# Fitting a helical minibinder to a small ubiquitin-related modifier

The site on this target, a small ubiquitin-related modifier from Brassiceae, posed a problem of mixed chemistry. Aliphatic and aromatic side chains lay among charged groups and exposed backbone, so a binder had to cover nonpolar surface without stranding polar atoms away from water.

Target sequence: MSATQEDDKKPVDEGEARIILKVKIVDGYEVIFRMQRSAQLKKLMNAFCDRNFVDFDSIIFLFDGRPLRAEQTPDELDMKDGDEIEAMLNQSGGP

Starting 64-residue binder: PDDEEIIKIYKETASKILELKKKRGGSKEEIFRLYFGFLKKIFDAKDEELVKEVIKELARIAFN

Predicted complex (target, then binder):
Amino acid sequence: MSATQEDDKKPVDEGEARIILKVKIVDGYEVIFRMQRSAQLKKLMNAFCDRNFVDFDSIIFLFDGRPLRAEQTPDELDMKDGDEIEAMLNQSGGP
Amino acid sequence: PDDEEIIKIYKETASKILELKKKRGGSKEEIFRLYFGFLKKIFDAKDEELVKEVIKELARIAFN
Repeated sequence: MSATQEDDKKPVDEGEARIILKVKIVDGYEVIFRMQRSAQLKKLMNAFCDRNFVDFDSIIFLFDGRPLRAEQTPDELDMKDGDEIEAMLNQSGGP
Repeated sequence: PDDEEIIKIYKETASKILELKKKRGGSKEEIFRLYFGFLKKIFDAKDEELVKEVIKELARIAFN
């Protein structure tokens, strides 16, 4: 008589954890990205612009109402799995 | 969508964008909305060569 047991392992605190982020733009267009919490958001921003054939400089990304910077990471901003990022047309400020 | 539908949607979208660009103070937001609306309508098209060409042309019209 033998029995086999499967263990479900989910190391969430390993620092290499991946999260899912939703990028929403006007008209309800949404693209979902998966990235590591330690990776720079530049990767997500470039992927979004590349996929949609828009210039990187034409889009501003907002999280929690604040502009994101390319060098920031999900870890720095304490982003959670399933968090939403808003993409908007970049406004040019005049003097 | 098939090739015929892709071309129809492209022509309709391009015409609307061109009209917006002729207006002084044209709405970049409306152009932006039309462009992404087009992408949403054709994202599952099978004719990849046609899709690439129409997206390239629409982007040129919209953003140049």

All structures and binding outcomes here were computed with a model, not measured. Each round edited the best design so far, called the parent, and was judged against it.

## Round 1

The first edit changed isoleucine 55 to methionine in the binder's third helix, where it touched target Phe53. The variant was a better predicted binder and became the parent. Met55 kept that contact, although binder Lys28 lost touch with target Leu89. An unbranched, flexible chain may have fitted the aromatic ring more comfortably.

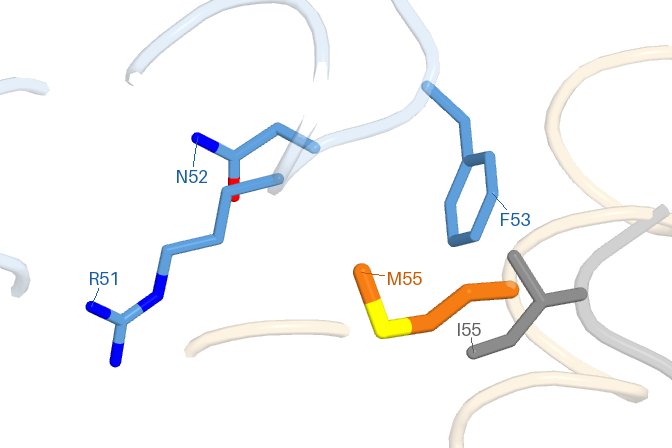
Isoleucine 55 to methionine near target Arg51, Asn52 and Phe53, with the old side chain gray, the new one orange and target residues blue. Here and below, any dashes link polar atoms that lie close in one sampled model; some don't hold up in repeat predictions, and the text doesn't count them.

## Round 2

In the second helix, a residue resting against target Tyr29 and Asn52 was changed: leucine 39 to valine. The calculation strongly favored this edit, which was carried forward. Val39 touched only Tyr29, so the gain did not come from additional contact. Perhaps the shorter side chain let the helix sit closer.

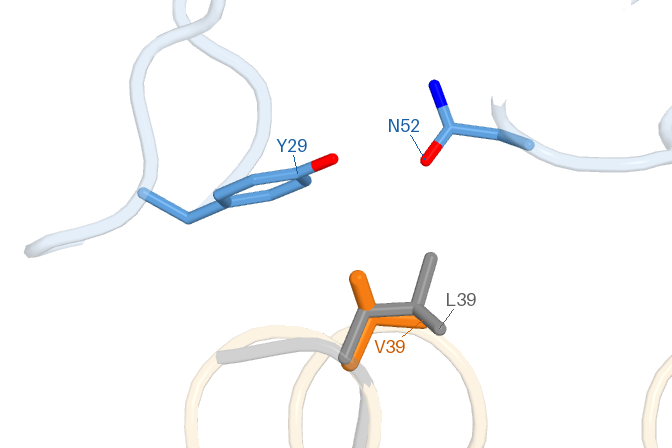
Leucine 39 to valine beside target Tyr29 and Asn52.

## Round 3

The edit isoleucine 9 to leucine fell in the first helix, at a position without steady target contact. It was predicted to be neutral, and the parent stayed. Leu9 also remained off the interface, where exchanging similar aliphatic groups presumably mattered little.

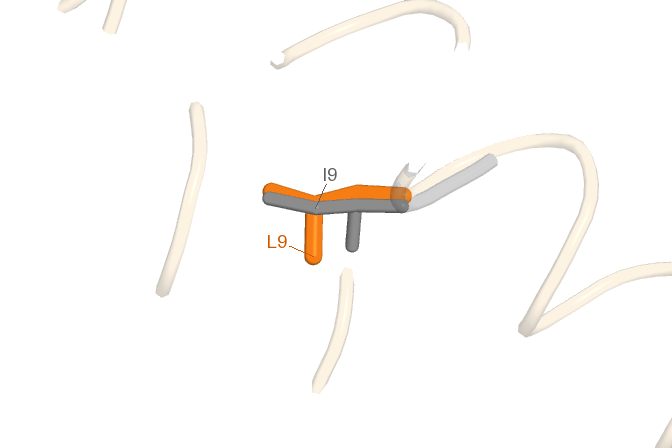
Isoleucine 9 to leucine, with no target residue near enough to draw.

## Round 4

Changing phenylalanine 32 to glycine removed a second-helix ring that lay against target Ile25, Ile59, Met88 and Leu89. The result was a poorer predicted binder and was set aside. Gly32 merely grazed Leu89, and binder Lys40 lost contact with target Tyr29. The likely cost was leaving a hydrophobic patch uncovered.

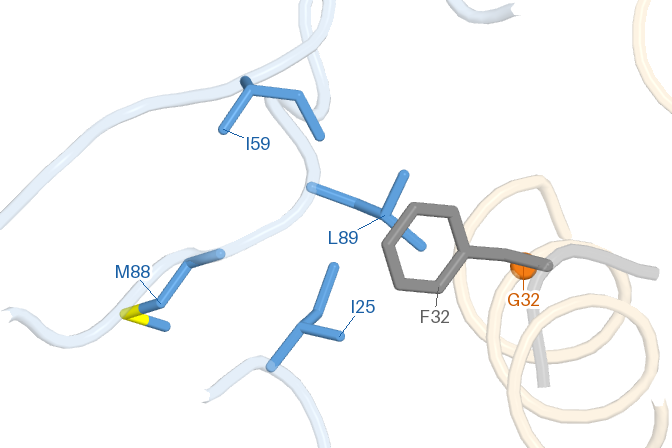
Phenylalanine 32 to glycine near target Ile25, Ile59, Met88 and Leu89.

## Round 5

Next came valine 39 to tryptophan, at the binder's contact with target Tyr29. This was predicted to be severely damaging, and valine was retained. The model could no longer place the binder with confidence. Together with the advantage of valine over leucine, this suggested little room for bulk.

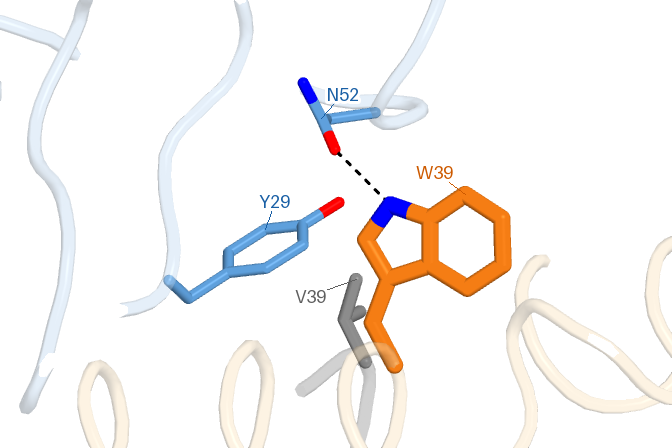
Valine 39 to tryptophan beside target Tyr29 and Asn52.

## Round 6

This round combined phenylalanine 32 to valine, phenylalanine 43 to aspartate, methionine 55 to tryptophan and lysine 56 to tyrosine. Binder Phe32 had covered the target patch around Ile25, and the loop residue Phe43 had touched target Tyr29. Met55 and Lys56 both met target Phe53, with Met55 also reaching Asn52.

The calculation strongly disfavored the set, which was discarded. No reliable binding geometry emerged. Losing aromatic cover may have contributed, but no single edit could be blamed.

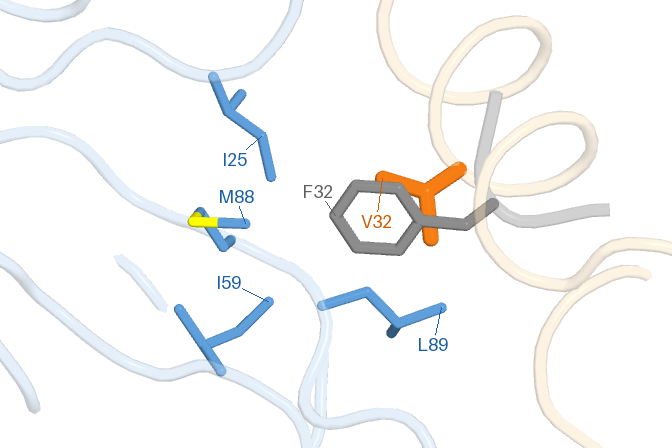
Phenylalanine 32 to valine near target Ile25, Ile59, Met88 and Leu89.

## Round 7

The edits were phenylalanine 32 to tyrosine, phenylalanine 36 to tyrosine, phenylalanine 43 to leucine and lysine 52 to tyrosine. Binder Phe36, in the second helix, had nestled among target Ile25, Val26, Tyr29, Asn52 and Val54. Phe32 had covered the neighboring patch, Phe43 had met target Tyr29, and Lys52, in the third helix, target Phe53.

This variant was a far poorer predicted binder, so the parent stood. Its placement was uncertain. Burying new hydroxyls among nonpolar groups could have been costly, although the edits were not separated.

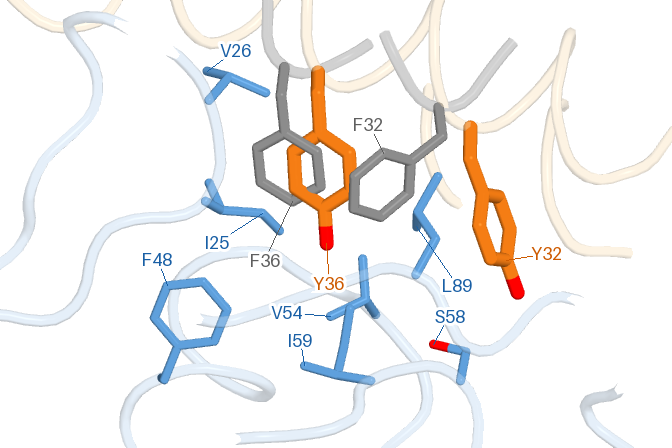
Phenylalanine 36 to tyrosine and phenylalanine 32 to tyrosine near target Ile25, Val26, Phe48, Val54, Ile59 and Leu89.

## Round 8

The ring between target Ile25, Val26, Tyr29, Asn52 and Val54 was then edited alone: phenylalanine 36 to histidine. Strongly disfavored by the calculation, the edit was dropped. The complex had no dependable arrangement. Histidine is aromatic but smaller and more polar, which suggested that this pocket needed a large, nonpolar ring.

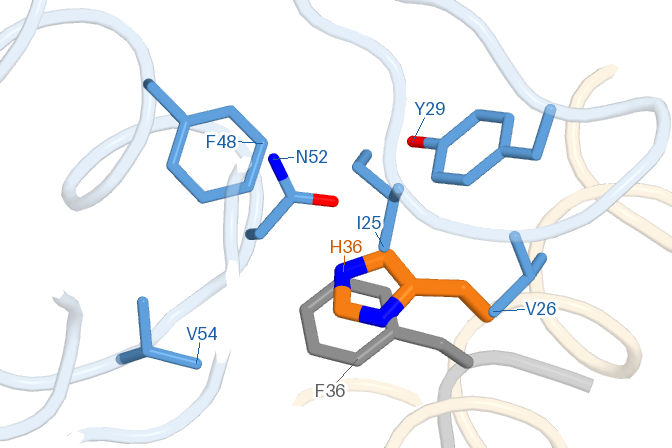
Phenylalanine 36 to histidine among target Ile25, Val26, Tyr29, Phe48, Asn52 and Val54.

## Round 9

The edit tyrosine 35 to asparagine replaced a second-helix residue that hydrogen-bonded to the backbone of target Asn52. It was predicted to be highly damaging and was not kept. Asn35 made no lasting target contact, and binder Lys40 lost touch with target Val26. Asparagine can form hydrogen bonds but was probably too short to reach this partner.

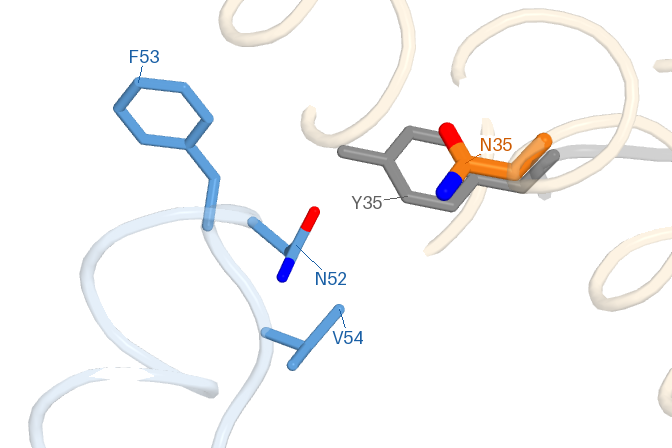
Tyrosine 35 to asparagine near target Asn52, Phe53 and Val54.

## Round 10

Four edits came together: valine 39 to threonine, phenylalanine 43 to asparagine, lysine 52 to tyrosine and lysine 56 to leucine. The valine and phenylalanine had touched target Tyr29, and both lysines target Phe53. The calculation strongly disfavored the combination, leaving the parent in place.

Asn43 touched target Tyr29 and hydrogen-bonded to it and to Arg51, while Thr39 only brushed target Tyr29 and Asn52. Binder Tyr52 and Leu56 still met Phe53. Elsewhere, binder Phe36 traded target Tyr29 and Val54 for Phe48, and Lys40 lost target Val26. The new hydrogen bonds apparently did not compensate for altered packing.

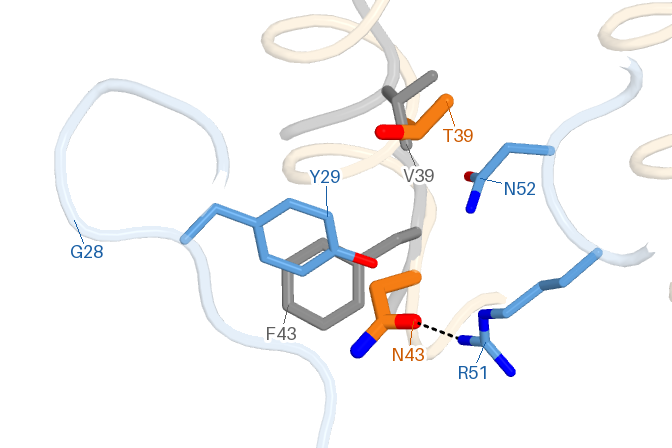
Phenylalanine 43 to asparagine and valine 39 to threonine near target Gly28, Tyr29, Arg51 and Asn52.

## Round 11

The edit lysine 40 to arginine concerned a second-helix residue that ran along target Val26, Asp27, Gly28 and Tyr29 and hydrogen-bonded to the Asp27 backbone. It was predicted to be tolerated without clear benefit, so lysine stayed. Arg40 preserved the hydrogen bond and most of the packing, suggesting that either long, basic side chain could serve.

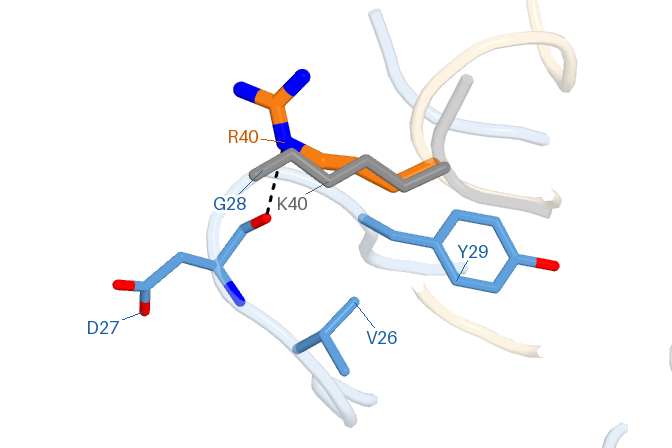
Lysine 40 to arginine along target Val26, Asp27, Gly28 and Tyr29.

## Round 12

This variant carried tyrosine 35 to phenylalanine, lysine 40 to tryptophan, lysine 52 to phenylalanine and methionine 55 to glutamine. Binder Tyr35 and Lys40 had hydrogen-bonded to the target backbone at Asn52 and Asp27, respectively, while Lys52 and Met55 bordered target Phe53.

A much poorer predicted binder resulted and was set aside. The model found no convincing docked arrangement. Replacing both hydrogen-bond donors was a plausible cause, though not an isolated one.

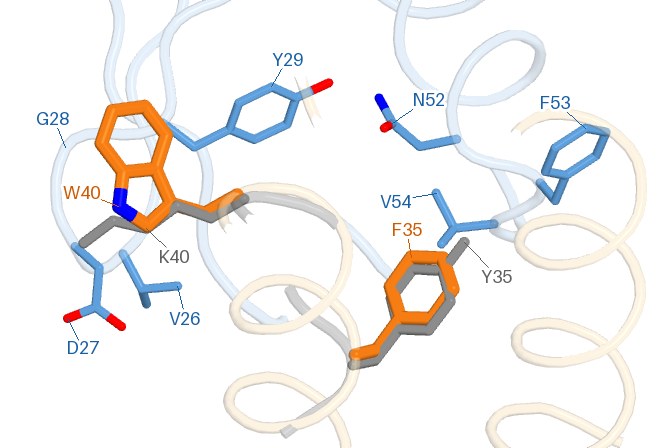
Lysine 40 to tryptophan and tyrosine 35 to phenylalanine near target Val26, Asp27, Tyr29, Asn52 and Phe53.

## Round 13

Near the end of the third helix, phenylalanine 63 to glutamate altered a contact with target Val54. The calculation disfavored the edit, and the ring was retained. Glu63 lay close to target Asp55, so repulsion between like charges probably added to the loss of nonpolar contact.

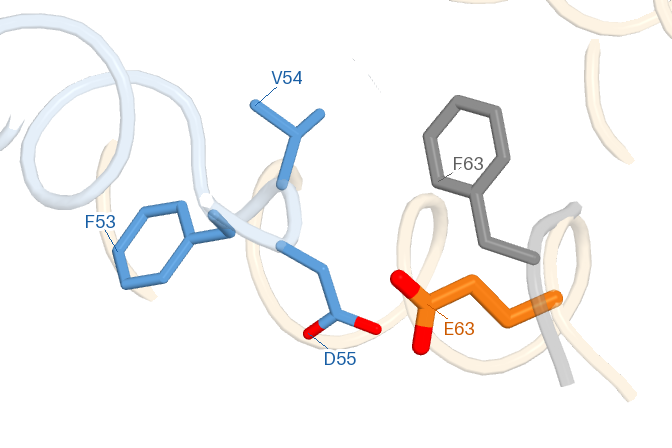
Phenylalanine 63 to glutamate near target Phe53, Val54 and Asp55.

## Round 14

The edits were lysine 23 to arginine, glutamate 29 to leucine, lysine 52 to phenylalanine and lysine 56 to arginine. Binder Lys23, in a loop, had no steady target contact, and Glu29, in the second helix, had only skimmed target Leu89 and Gln91. The other two lysines touched target Phe53.

Together the edits were predicted to be advantageous, and this design became the parent. Leu29 settled against target Leu89, Phe52 and Arg56 both met target Phe53, and Arg23 stayed off the interface. Binder Lys40 lost contact with target Tyr29. Better nonpolar matching may explain the gain, but the credit belonged to the set.

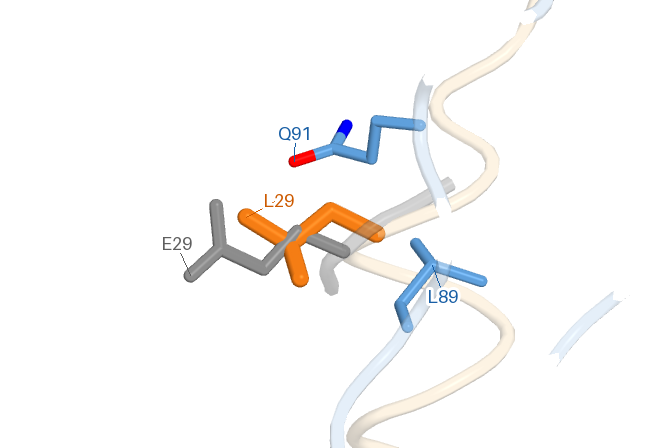
Glutamate 29 to leucine beside target Leu89 and Gln91.

## Round 15

This round joined phenylalanine 36 to methionine, phenylalanine 52 to leucine, arginine 56 to lysine and phenylalanine 63 to arginine. Binder Phe36 had touched target Ile25, Tyr29, Asn52 and Val54. Phe52 and Arg56 had flanked target Phe53, and Phe63 had met Val54. The set was predicted to be very damaging and was discarded.

Met36 reached target Ile25, Val26 and Tyr29 but not Asn52 or Val54. Leu52 and Lys56 still touched Phe53, and binder Lys40 exchanged target Val26 for Tyr29. Arg63 formed a salt bridge with target Asp55 and a hydrogen bond to the Phe53 backbone. These polar gains seemingly could not offset the lost aromatic packing.

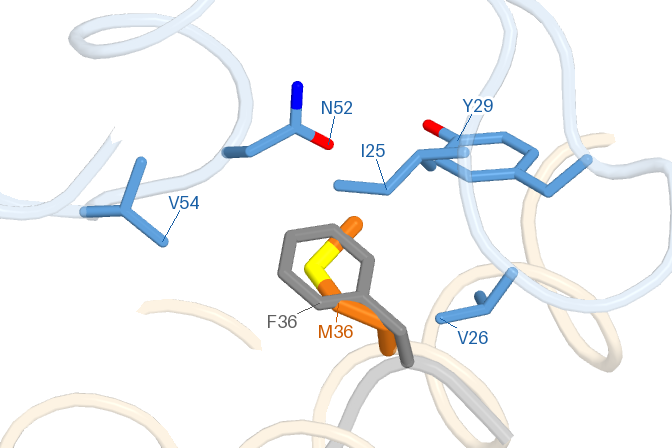
Phenylalanine 36 to methionine among target Ile25, Val26, Tyr29, Asn52 and Val54.

## Round 16

The edit phenylalanine 32 to glutamate replaced the ring covering target Ile25, Ile59 and Leu89. The variant was a far poorer predicted binder, and the parent was kept. Glu32 touched only Leu89. Like glycine, it left much of the patch bare, and placing a charge against nonpolar surface probably added a further penalty.

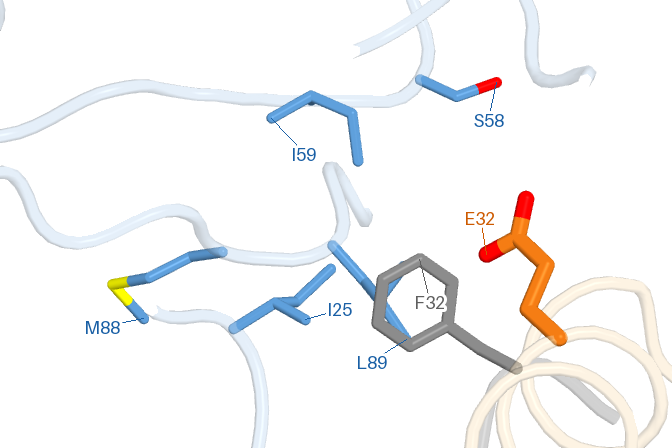
Phenylalanine 32 to glutamate near target Ile25, Ser58, Ile59, Met88 and Leu89.

## What this target wants from a binder

The best design came from round 14 and carried Arg23, Leu29, Val39, Phe52, Met55 and Arg56. It was a far better predicted binder than the starting design, with a confidently modelled interface.

Final binder: PDDEEIIKIYKETASKILELKKRRGGSKLEIFRLYFGFVKKIFDAKDEELVFEVMRELARIAFN

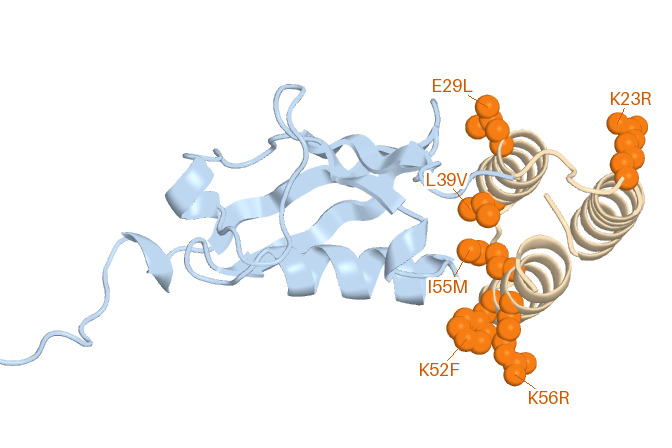
The final complex, with the target pale blue, the binder pale orange and side chains that differ from the start as orange spheres.

The predictions favored large nonpolar rings on the binder: Phe32 over target Ile25, Ile59 and Leu89, Phe36 in the adjoining pocket, and Phe63 against target Val54. Long donors reached the target backbone, Tyr35 at Asn52 and lysine or arginine 40 at Asp27. Beside target Tyr29, position 39 did best with a compact valine, while target Phe53 suited the flexible Met55. Binder Leu29, Phe52 and Arg56 were supported only as part of a set, and Phe43 was never edited alone.

The calculation disfavored bulk at binder position 39, a short donor at 35, small or polar replacements at 32 and 36, and negative charge near target Asp55. New hydrogen bonds and a salt bridge did not rescue the variants that also gave up aromatic packing.